The target is the 50S ribosomal protein L18e from Archaea; the binder is a nanobody. Residues are numbered sequentially along each chain.

Target sequence: MKEKKENKNSKSAFWERAFSLLQKPRRSKKGMNLSRLSSITKEGDTVLVTDKLLGSGKMTHKLTIACDRFSASASALLKKAGCKVQSIAQLRKENPKGTGVMLVK

Starting nanobody: QVQLVESGGGLVQPGGSLRLSCAASGSDFDPGVMGWYRQAPGEQRESVASMNIQGLTNYADSVKGRFTISRDNAKNTVALQMNSLKPEDTAVYYCHARSFLDNIPVDYWGQGTQVTVSS

All structures and all statements about binding here are computed by a predictive model; nothing has been measured at the bench.

## Design 1: positions 57 and 99

Problem. The starting nanobody is the first working design. Thr57Arg + Ser99Arg alters CDR2 and CDR3. Thr57 makes a hydrogen bond to the target's Lys62 through its own backbone, and Ser99 only grazes the target's Thr99 and Gly100. What do two arginines do here?

Solution. The design is expected to bind about as well as the working design, which stays in place. Arg57 keeps the backbone hydrogen bond, and Arg99 finds no lasting partner on the target. Probably little changes because the one firm contact at these positions does not depend on a side chain.

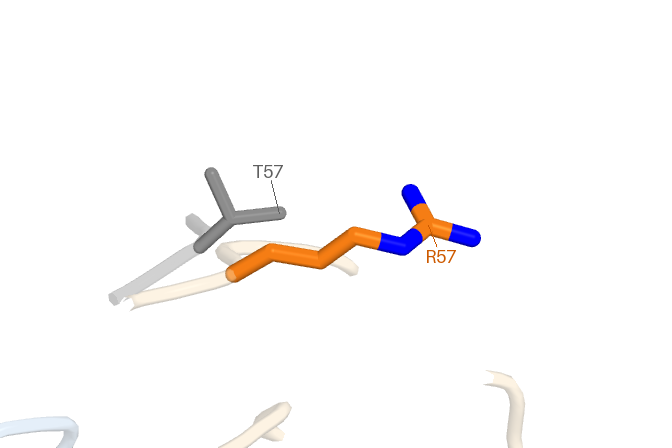
Thr57Arg in close-up, old side chain gray and new one orange, with no target residue (blue) close enough to be drawn. Each close-up shows one of several predicted models, with close polar atoms joined by dashes; the text goes by what most predictions agree on, which may be fewer bonds.

## Design 2: positions 52 and 57

Problem. Asn52Leu + Thr57Ile puts two greasy side chains into CDR2. Asn52 hydrogen-bonds through its side chain to the backbone of the target's Gly44 and also to Thr64. Thr57 again offers its backbone to Lys62. Can the loop do without its polar groups?

Solution. This design is expected to be a much weaker binder, and the working design is kept. The model gives no reliable placement, so new contacts cannot be read. Leucine cannot form asparagine's side-chain hydrogen bonds, which may contribute, but the pair does not show which replacement matters more.

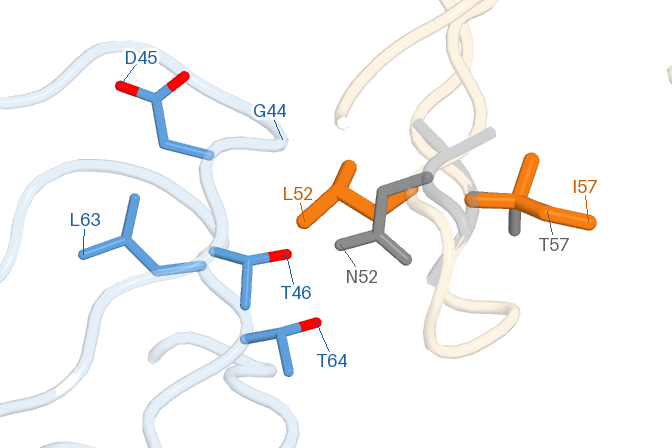
Asn52Leu and Thr57Ile, laid onto the earlier design's pose, near target residues Gly44, Asp45, Thr46, Leu63 and Thr64.

## Design 3: position 58

Problem. Asn58Ser shortens a CDR2 side chain that lies against the target's Glu43 and Lys62. Serine is still polar. Is polarity enough?

Solution. Apparently not: the design is expected to be a much weaker binder, and it is not carried forward. The model cannot place it dependably. Only one residue differs, so the predicted loss belongs to it. Serine's smaller size, leaving less to rest on Glu43 and Lys62, is a likely reason.

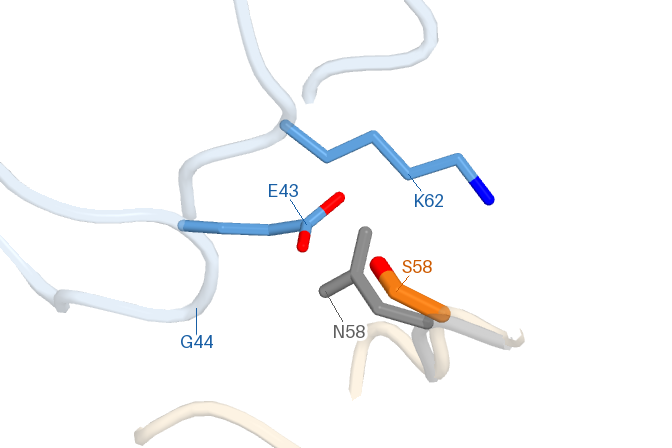
Asn58Ser, laid onto the earlier design's pose, near target residues Glu43, Gly44 and Lys62.

## Design 4: positions 28 and 98

Problem. Asp28Ala + Arg98Gln removes a charge from CDR1 and another from CDR3. Asp28 has no steady contact with the target. Arg98 forms a salt bridge with the target's Asp45 and lies along Lys42, whose like charge is close by. What follows from neutralizing both?

Solution. A much weaker binder is expected, so the working design is unchanged. No trustworthy pose emerges. Glutamine is uncharged and cannot make the salt bridge to Asp45, a plausible cause, though the two replacements are not separated here.

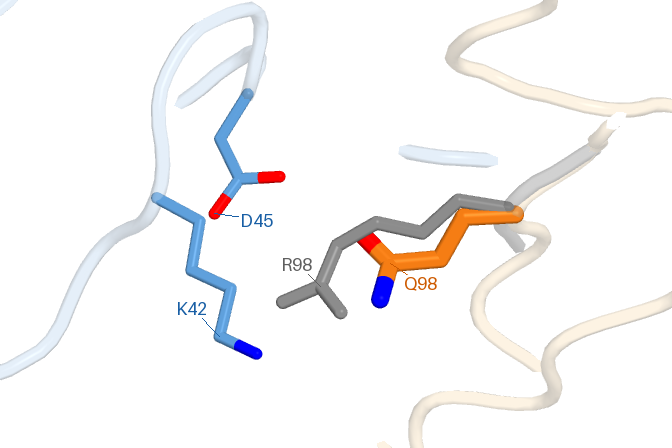
Arg98Gln, laid onto the earlier design's pose, near target residues Lys42 and Asp45.

## Design 5: positions 56 and 58

Problem. Leu56Ser + Asn58Asp changes two CDR2 neighbors. Leu56 covers the target's Lys62 and Leu63, while Asn58 sits against Glu43 and Lys62. How does the loop fare with a small polar residue and an acid?

Solution. The design is expected to be a weaker binder, and the working design remains. Ser56 makes only a glancing approach to Lys84, and Asp58 lies against Glu43. Nearby, Asn52 loses its bond to the Gly44 backbone. Lost greasy contact at 56 and repulsion between acids at 58 may both contribute; their shares are unknown.

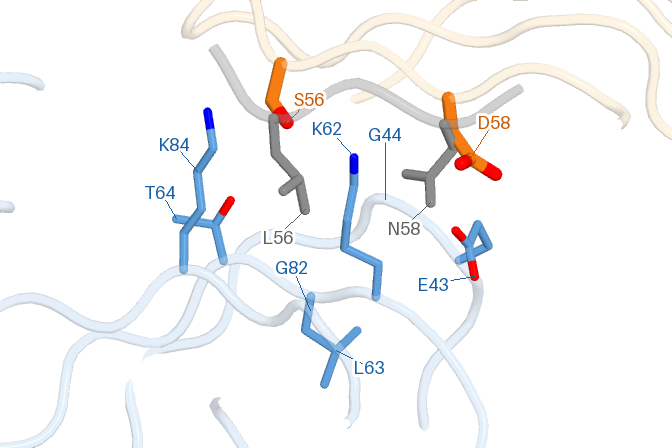
Leu56Ser and Asn58Asp near target residues Glu43, Gly44, Lys62, Leu63, Thr64, Gly82 and Lys84.

## Design 6: position 52

Problem. Asn52Arg replaces the CDR2 residue that hydrogen-bonds to the Gly44 backbone and to Thr64 of the target. Arginine can also hydrogen-bond, but it is longer and positively charged. Does it serve as a substitute?

Solution. The working design survives again, because this one is expected to be a much weaker binder. The model finds no pose worth reading for contacts. With a single replacement, the predicted loss is traceable to position 52, where arginine's extra bulk is perhaps hard to fit.

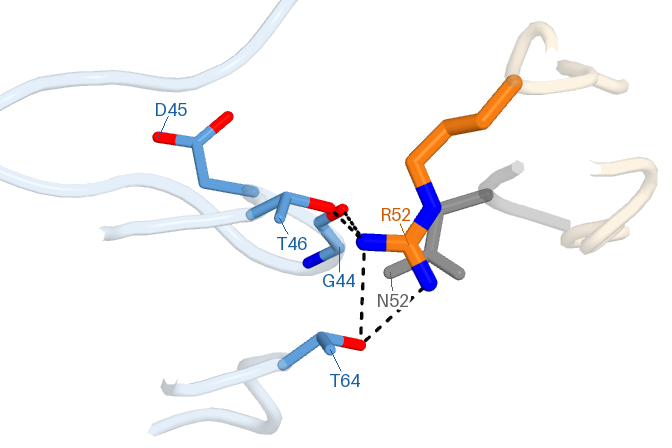
Asn52Arg near target residues Gly44, Asp45, Thr46 and Thr64.

## Design 7: position 107

Problem. Asp107Glu keeps the negative charge in CDR3 and lengthens the side chain. Asp107 has no steady contact with the target. What can a slightly longer acid do?

Solution. It is expected to make a stronger binder, and this becomes the working design. Glu107 forms a salt bridge with the target's Lys42. The longer side chain probably brings the acid within reach of that lysine. Elsewhere Asn58 gains a hydrogen bond to Glu43, while Asn103 gives up its packing on Met102.

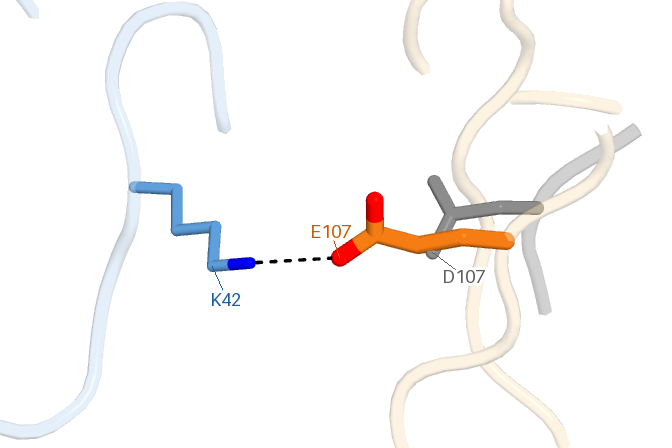
Asp107Glu near target residue Lys42.

## Design 8: positions 33 and 98

Problem. Val33Thr + Arg98Lys makes two modest-looking swaps. Val33, in CDR1, rests on the target's Gly44. Arg98 bonds to Asp45 by a salt bridge and lies against Lys42 and Asp45. Is a positive charge at 98 sufficient?

Solution. This design is expected to be a much weaker binder, so the working design holds. The model offers no dependable pose. Lysine keeps the charge but has a smaller, differently shaped head group than arginine, which may matter; the threonine at 33 could equally share the blame.

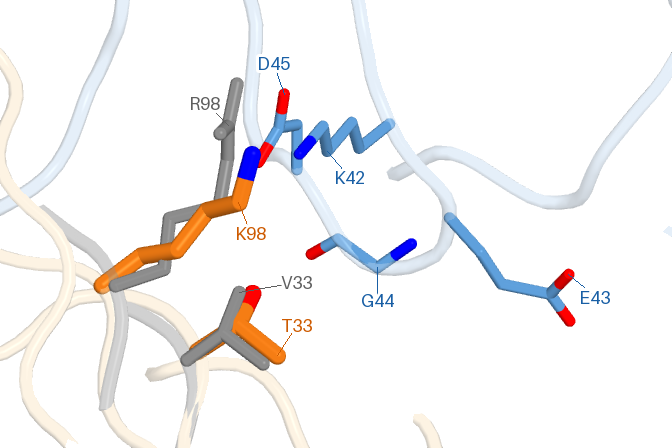
Val33Thr and Arg98Lys, laid onto the earlier design's pose, near target residues Lys42, Glu43, Gly44 and Asp45.

## Design 9: positions 30 and 99

Problem. Asp30Ser + Ser99Thr touches CDR1 and CDR3. Asp30 packs against the target's Thr99, and the binder's Ser99 is only marginally near Gly100. What happens when one side chain shrinks and the other grows?

Solution. The pair is expected to be a stronger binder and becomes the working design. Yet the direct contacts hardly explain it: Ser30 has less hold on the target's Thr99, and the binder's Thr99 still only skims Gly100. Phe100 of the binder gains packing on Val101. Credit stays with the pair.

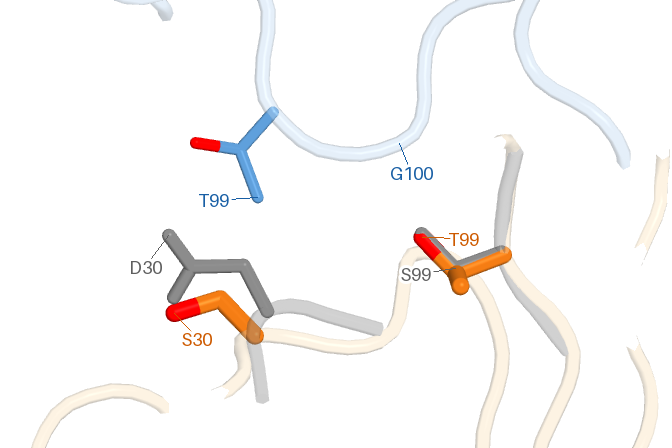
Asp30Ser and Ser99Thr near target residues Thr99 and Gly100.

## Design 10: position 56

Problem. Leu56Asp exchanges a greasy CDR2 side chain, packed on the target's Lys62 and Leu63, for an acid. Lysines lie nearby. Does charge make up for lost packing?

Solution. Roughly, yes: the design is expected to match the working design, which is nevertheless retained. Asp56 forms a salt bridge with Lys84 and a hydrogen bond to Thr64. Against that, Val33 loses its packing on Gly44 and Asn52 its bond to the Gly44 backbone. The gains and losses seem to offset each other.

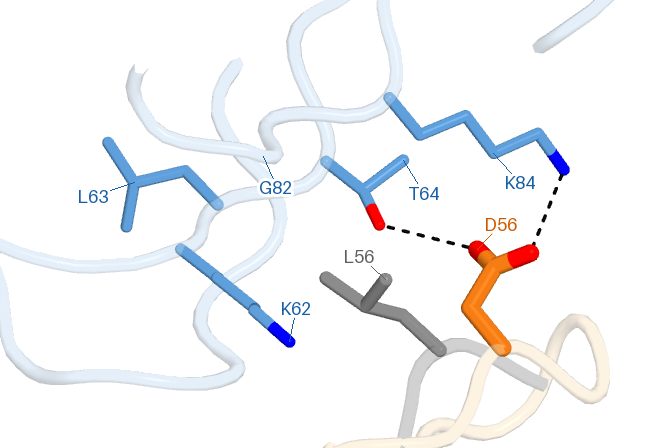
Leu56Asp near target residues Lys62, Leu63, Thr64, Gly82 and Lys84.

## Design 11: positions 32 and 54

Problem. Gly32Asn + Gln54Ser gives CDR1 a side chain and trims one in CDR2. Gly32 barely meets the target's Gly100. Gln54 hydrogen-bonds to Thr46, packs on Thr64 and Leu91, and uses its backbone to bond Lys84. Is this a fair trade?

Solution. The design is expected to be a stronger binder and becomes the working design. Asn32 hydrogen-bonds to the Gly44 backbone and to Thr46, while Ser54 keeps one hydrogen bond, to Thr64. Asparagine brings a polar group that glycine lacks, a probable benefit, but the effect of Ser54 is not isolated.

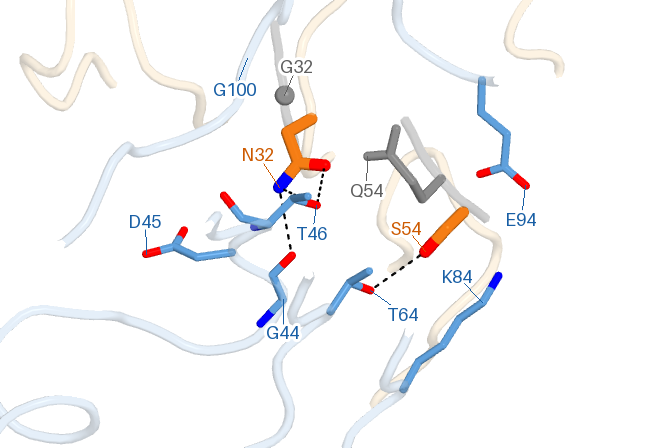
Gly32Asn and Gln54Ser near target residues Gly44, Asp45, Thr46, Thr64, Lys84, Glu94 and Gly100.

## Design 12: positions 56 and 107

Problem. Leu56Ile + Glu107Tyr reshapes a greasy residue and removes an acid. Leu56 packs on the target's Lys62 and Leu63; Glu107 holds Lys42 by a salt bridge. Can tyrosine take over from glutamate?

Solution. The pair is expected to be a weaker binder, and the working design stays. Tyr107 does reach Lys42, with a hydrogen bond in place of the salt bridge. Ile56 touches Lys62, Thr64 and Lys84 but no longer Leu63. Losing the charge pairing is one possible reason, not a proven one.

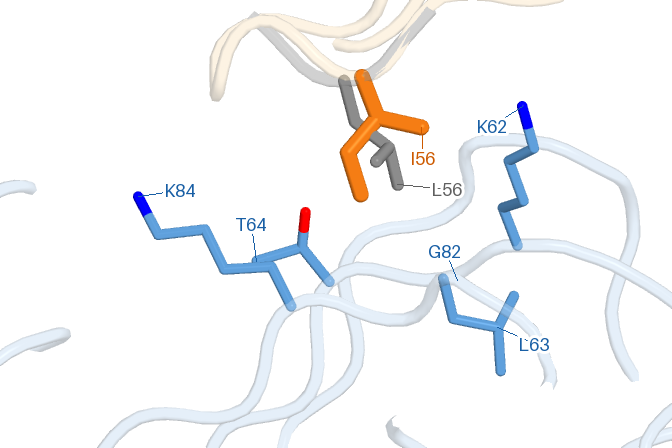
Leu56Ile near target residues Lys62, Leu63, Thr64, Gly82 and Lys84.

## Design 13: positions 50 and 58

Problem. Ser50Gly + Asn58Leu strips one CDR2 side chain and makes another greasy. Ser50 scarcely reaches the target's Glu43, against which Asn58 packs. Must position 58 be polar?

Solution. Not evidently: the design is expected to perform on a par with the working design, which is kept. Leu58 lies against Glu43, Gly44 and Lys62, though Asn52 loses its packing on Gly44. Leucine's similar size may preserve the contact surface at 58.

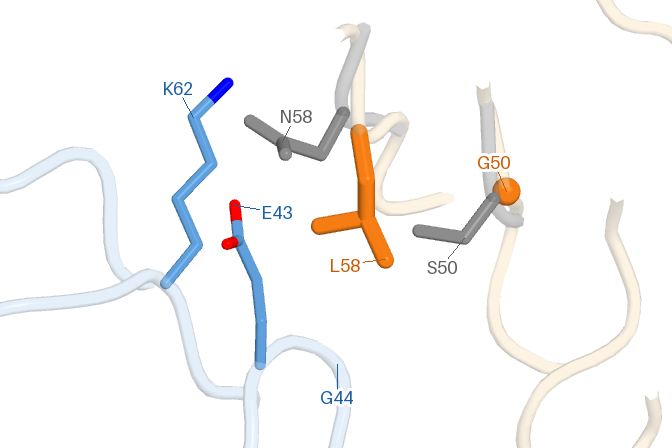
Ser50Gly and Asn58Leu near target residues Glu43, Gly44 and Lys62.

## Design 14: position 56

Problem. Leu56Glu places an acid where leucine packs on the target's Lys62 and Leu63. Glutamate is one carbon longer than aspartate. How does it behave?

Solution. It is expected to be a much weaker binder and is set aside. Glu56 does form a salt bridge with Lys84, but packing on Lys62 and Leu63 is gone, as are Ser54's bond to Thr64 and Asn52's packing on Gly44. These contacts do not fully explain so large a drop, given the earlier result with aspartate.

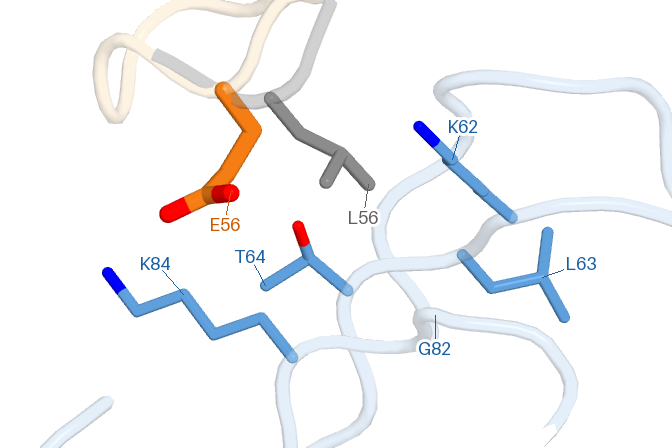
Leu56Glu near target residues Lys62, Leu63, Thr64, Gly82 and Lys84.

## Design 15: position 98

Problem. Arg98Asp reverses the charge of the CDR3 residue that forms a salt bridge with the target's Asp45 and lies along Lys42. Could an acid pair with Lys42 instead?

Solution. The model does not support it. The design is expected to be a much weaker binder, has no reliable pose, and leaves the working design untouched. Here the replacement stands alone, so the predicted loss is its own. Aspartate would swap attraction to Asp45 for repulsion, a likely cause.

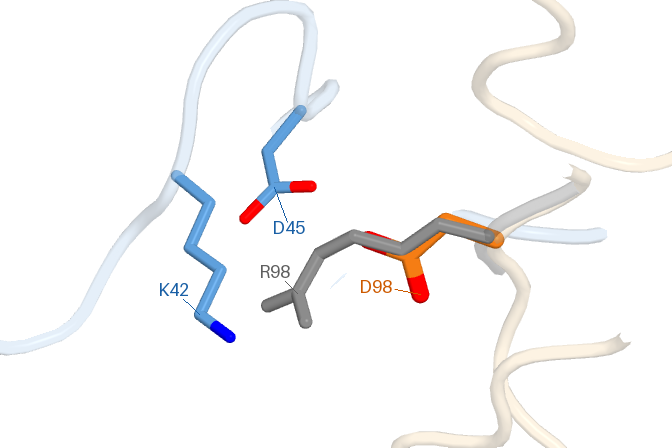
Arg98Asp, laid onto the earlier design's pose, near target residues Lys42 and Asp45.

## Design 16: positions 56 and 103

Problem. Leu56Ile + Asn103Asp pairs a greasy swap in CDR2 with a new acid in CDR3. Leu56 packs on the target's Lys62 and Leu63. Asn103 packs on Leu103 and hydrogen-bonds to its backbone. Does the added charge help?

Solution. The pair is expected to be a weaker binder, and the working design remains. Asp103 keeps the backbone bond and adds a salt bridge with Arg17, while Ile56 packs on Lys62 and Lys84 but not Leu63. Ser54 loses its bond to Thr64. The new salt bridge evidently does not compensate, and the contacts do not say which replacement costs more.

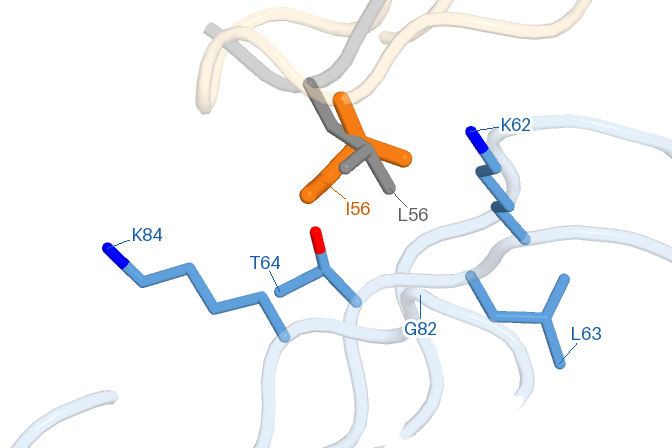
Leu56Ile near target residues Lys62, Leu63, Thr64, Gly82 and Lys84.

## Design 17: position 99

Problem. Thr99Gln enlarges a CDR3 side chain of the binder that merely brushes the target's Gly100. With so little contact at stake, does the residue matter?

Solution. It seems to: the design is expected to be a much weaker binder, and the working design stands. Gln99 has no steady contact, while Asn32 gains packing on Gly100. The contacts do not account for the size of the loss.

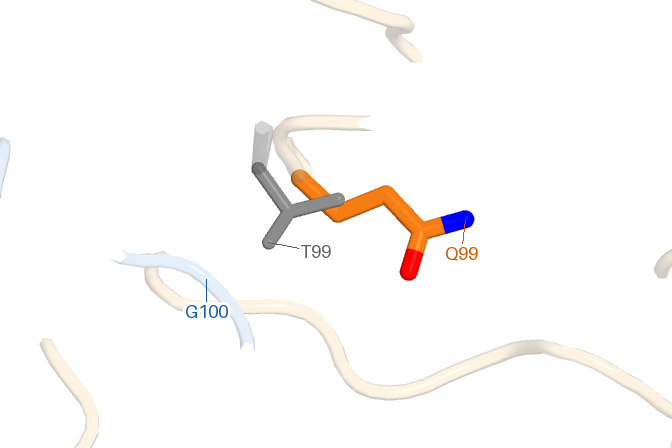
Thr99Gln near target residue Gly100.

## What this target wants

The last working design is the best overall, and is expected to be a much stronger binder than the starting nanobody. It carries Asp30Ser, Gly32Asn, Gln54Ser, Ser99Thr and Asp107Glu.

Final nanobody: QVQLVESGGGLVQPGGSLRLSCAASGSDFSPNVMGWYRQAPGEQRESVASMNISGLTNYADSVKGRFTISRDNAKNTVALQMNSLKPEDTAVYYCHARTFLDNIPVEYWGQGTQVTVSS

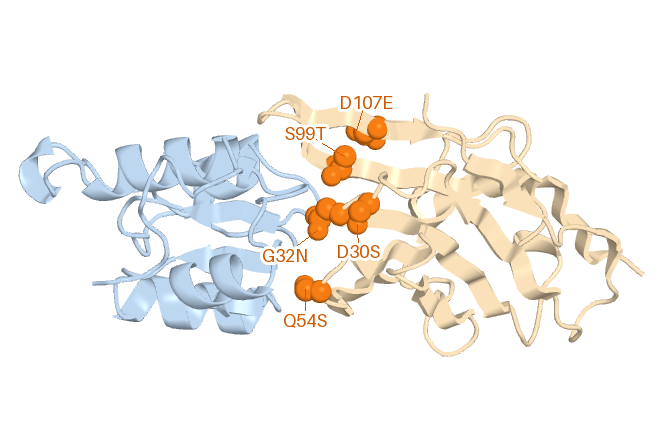
The whole final complex, target pale blue and binder pale orange, with the side chains that differ from the start as orange spheres.

The predictions favor a polar, charge-matched center. Arginine at 98 pairs with Asp45, and every design without it is predicted to be much weaker, though only aspartate was tried alone. Glutamate at 107 pairs with Lys42 and is favored over aspartate. Asparagine at 52 bonds to Gly44 and Thr64; leucine, tried in a pair, and arginine, tried alone, both fare badly. Asparagine at 32 and serine at 54 add polar contacts, but their benefit is known only jointly.

Around this center, size and packing count. Position 58 favors asparagine over the smaller serine; leucine appears tolerated, at least alongside Ser50Gly. Leucine at 56 covers Lys62 and Leu63: aspartate is about equal, glutamate much worse, and isoleucine appears only in weaker pairs. Phe100, never varied, packs on Asp45, Val101 and Met102, and Asn103 holds Leu103.

The predictions advise against losing the arginine at 98, shrinking 58, or trusting a new salt bridge to repay lost contacts. They also disfavor glutamine at 99, for reasons the contacts leave open.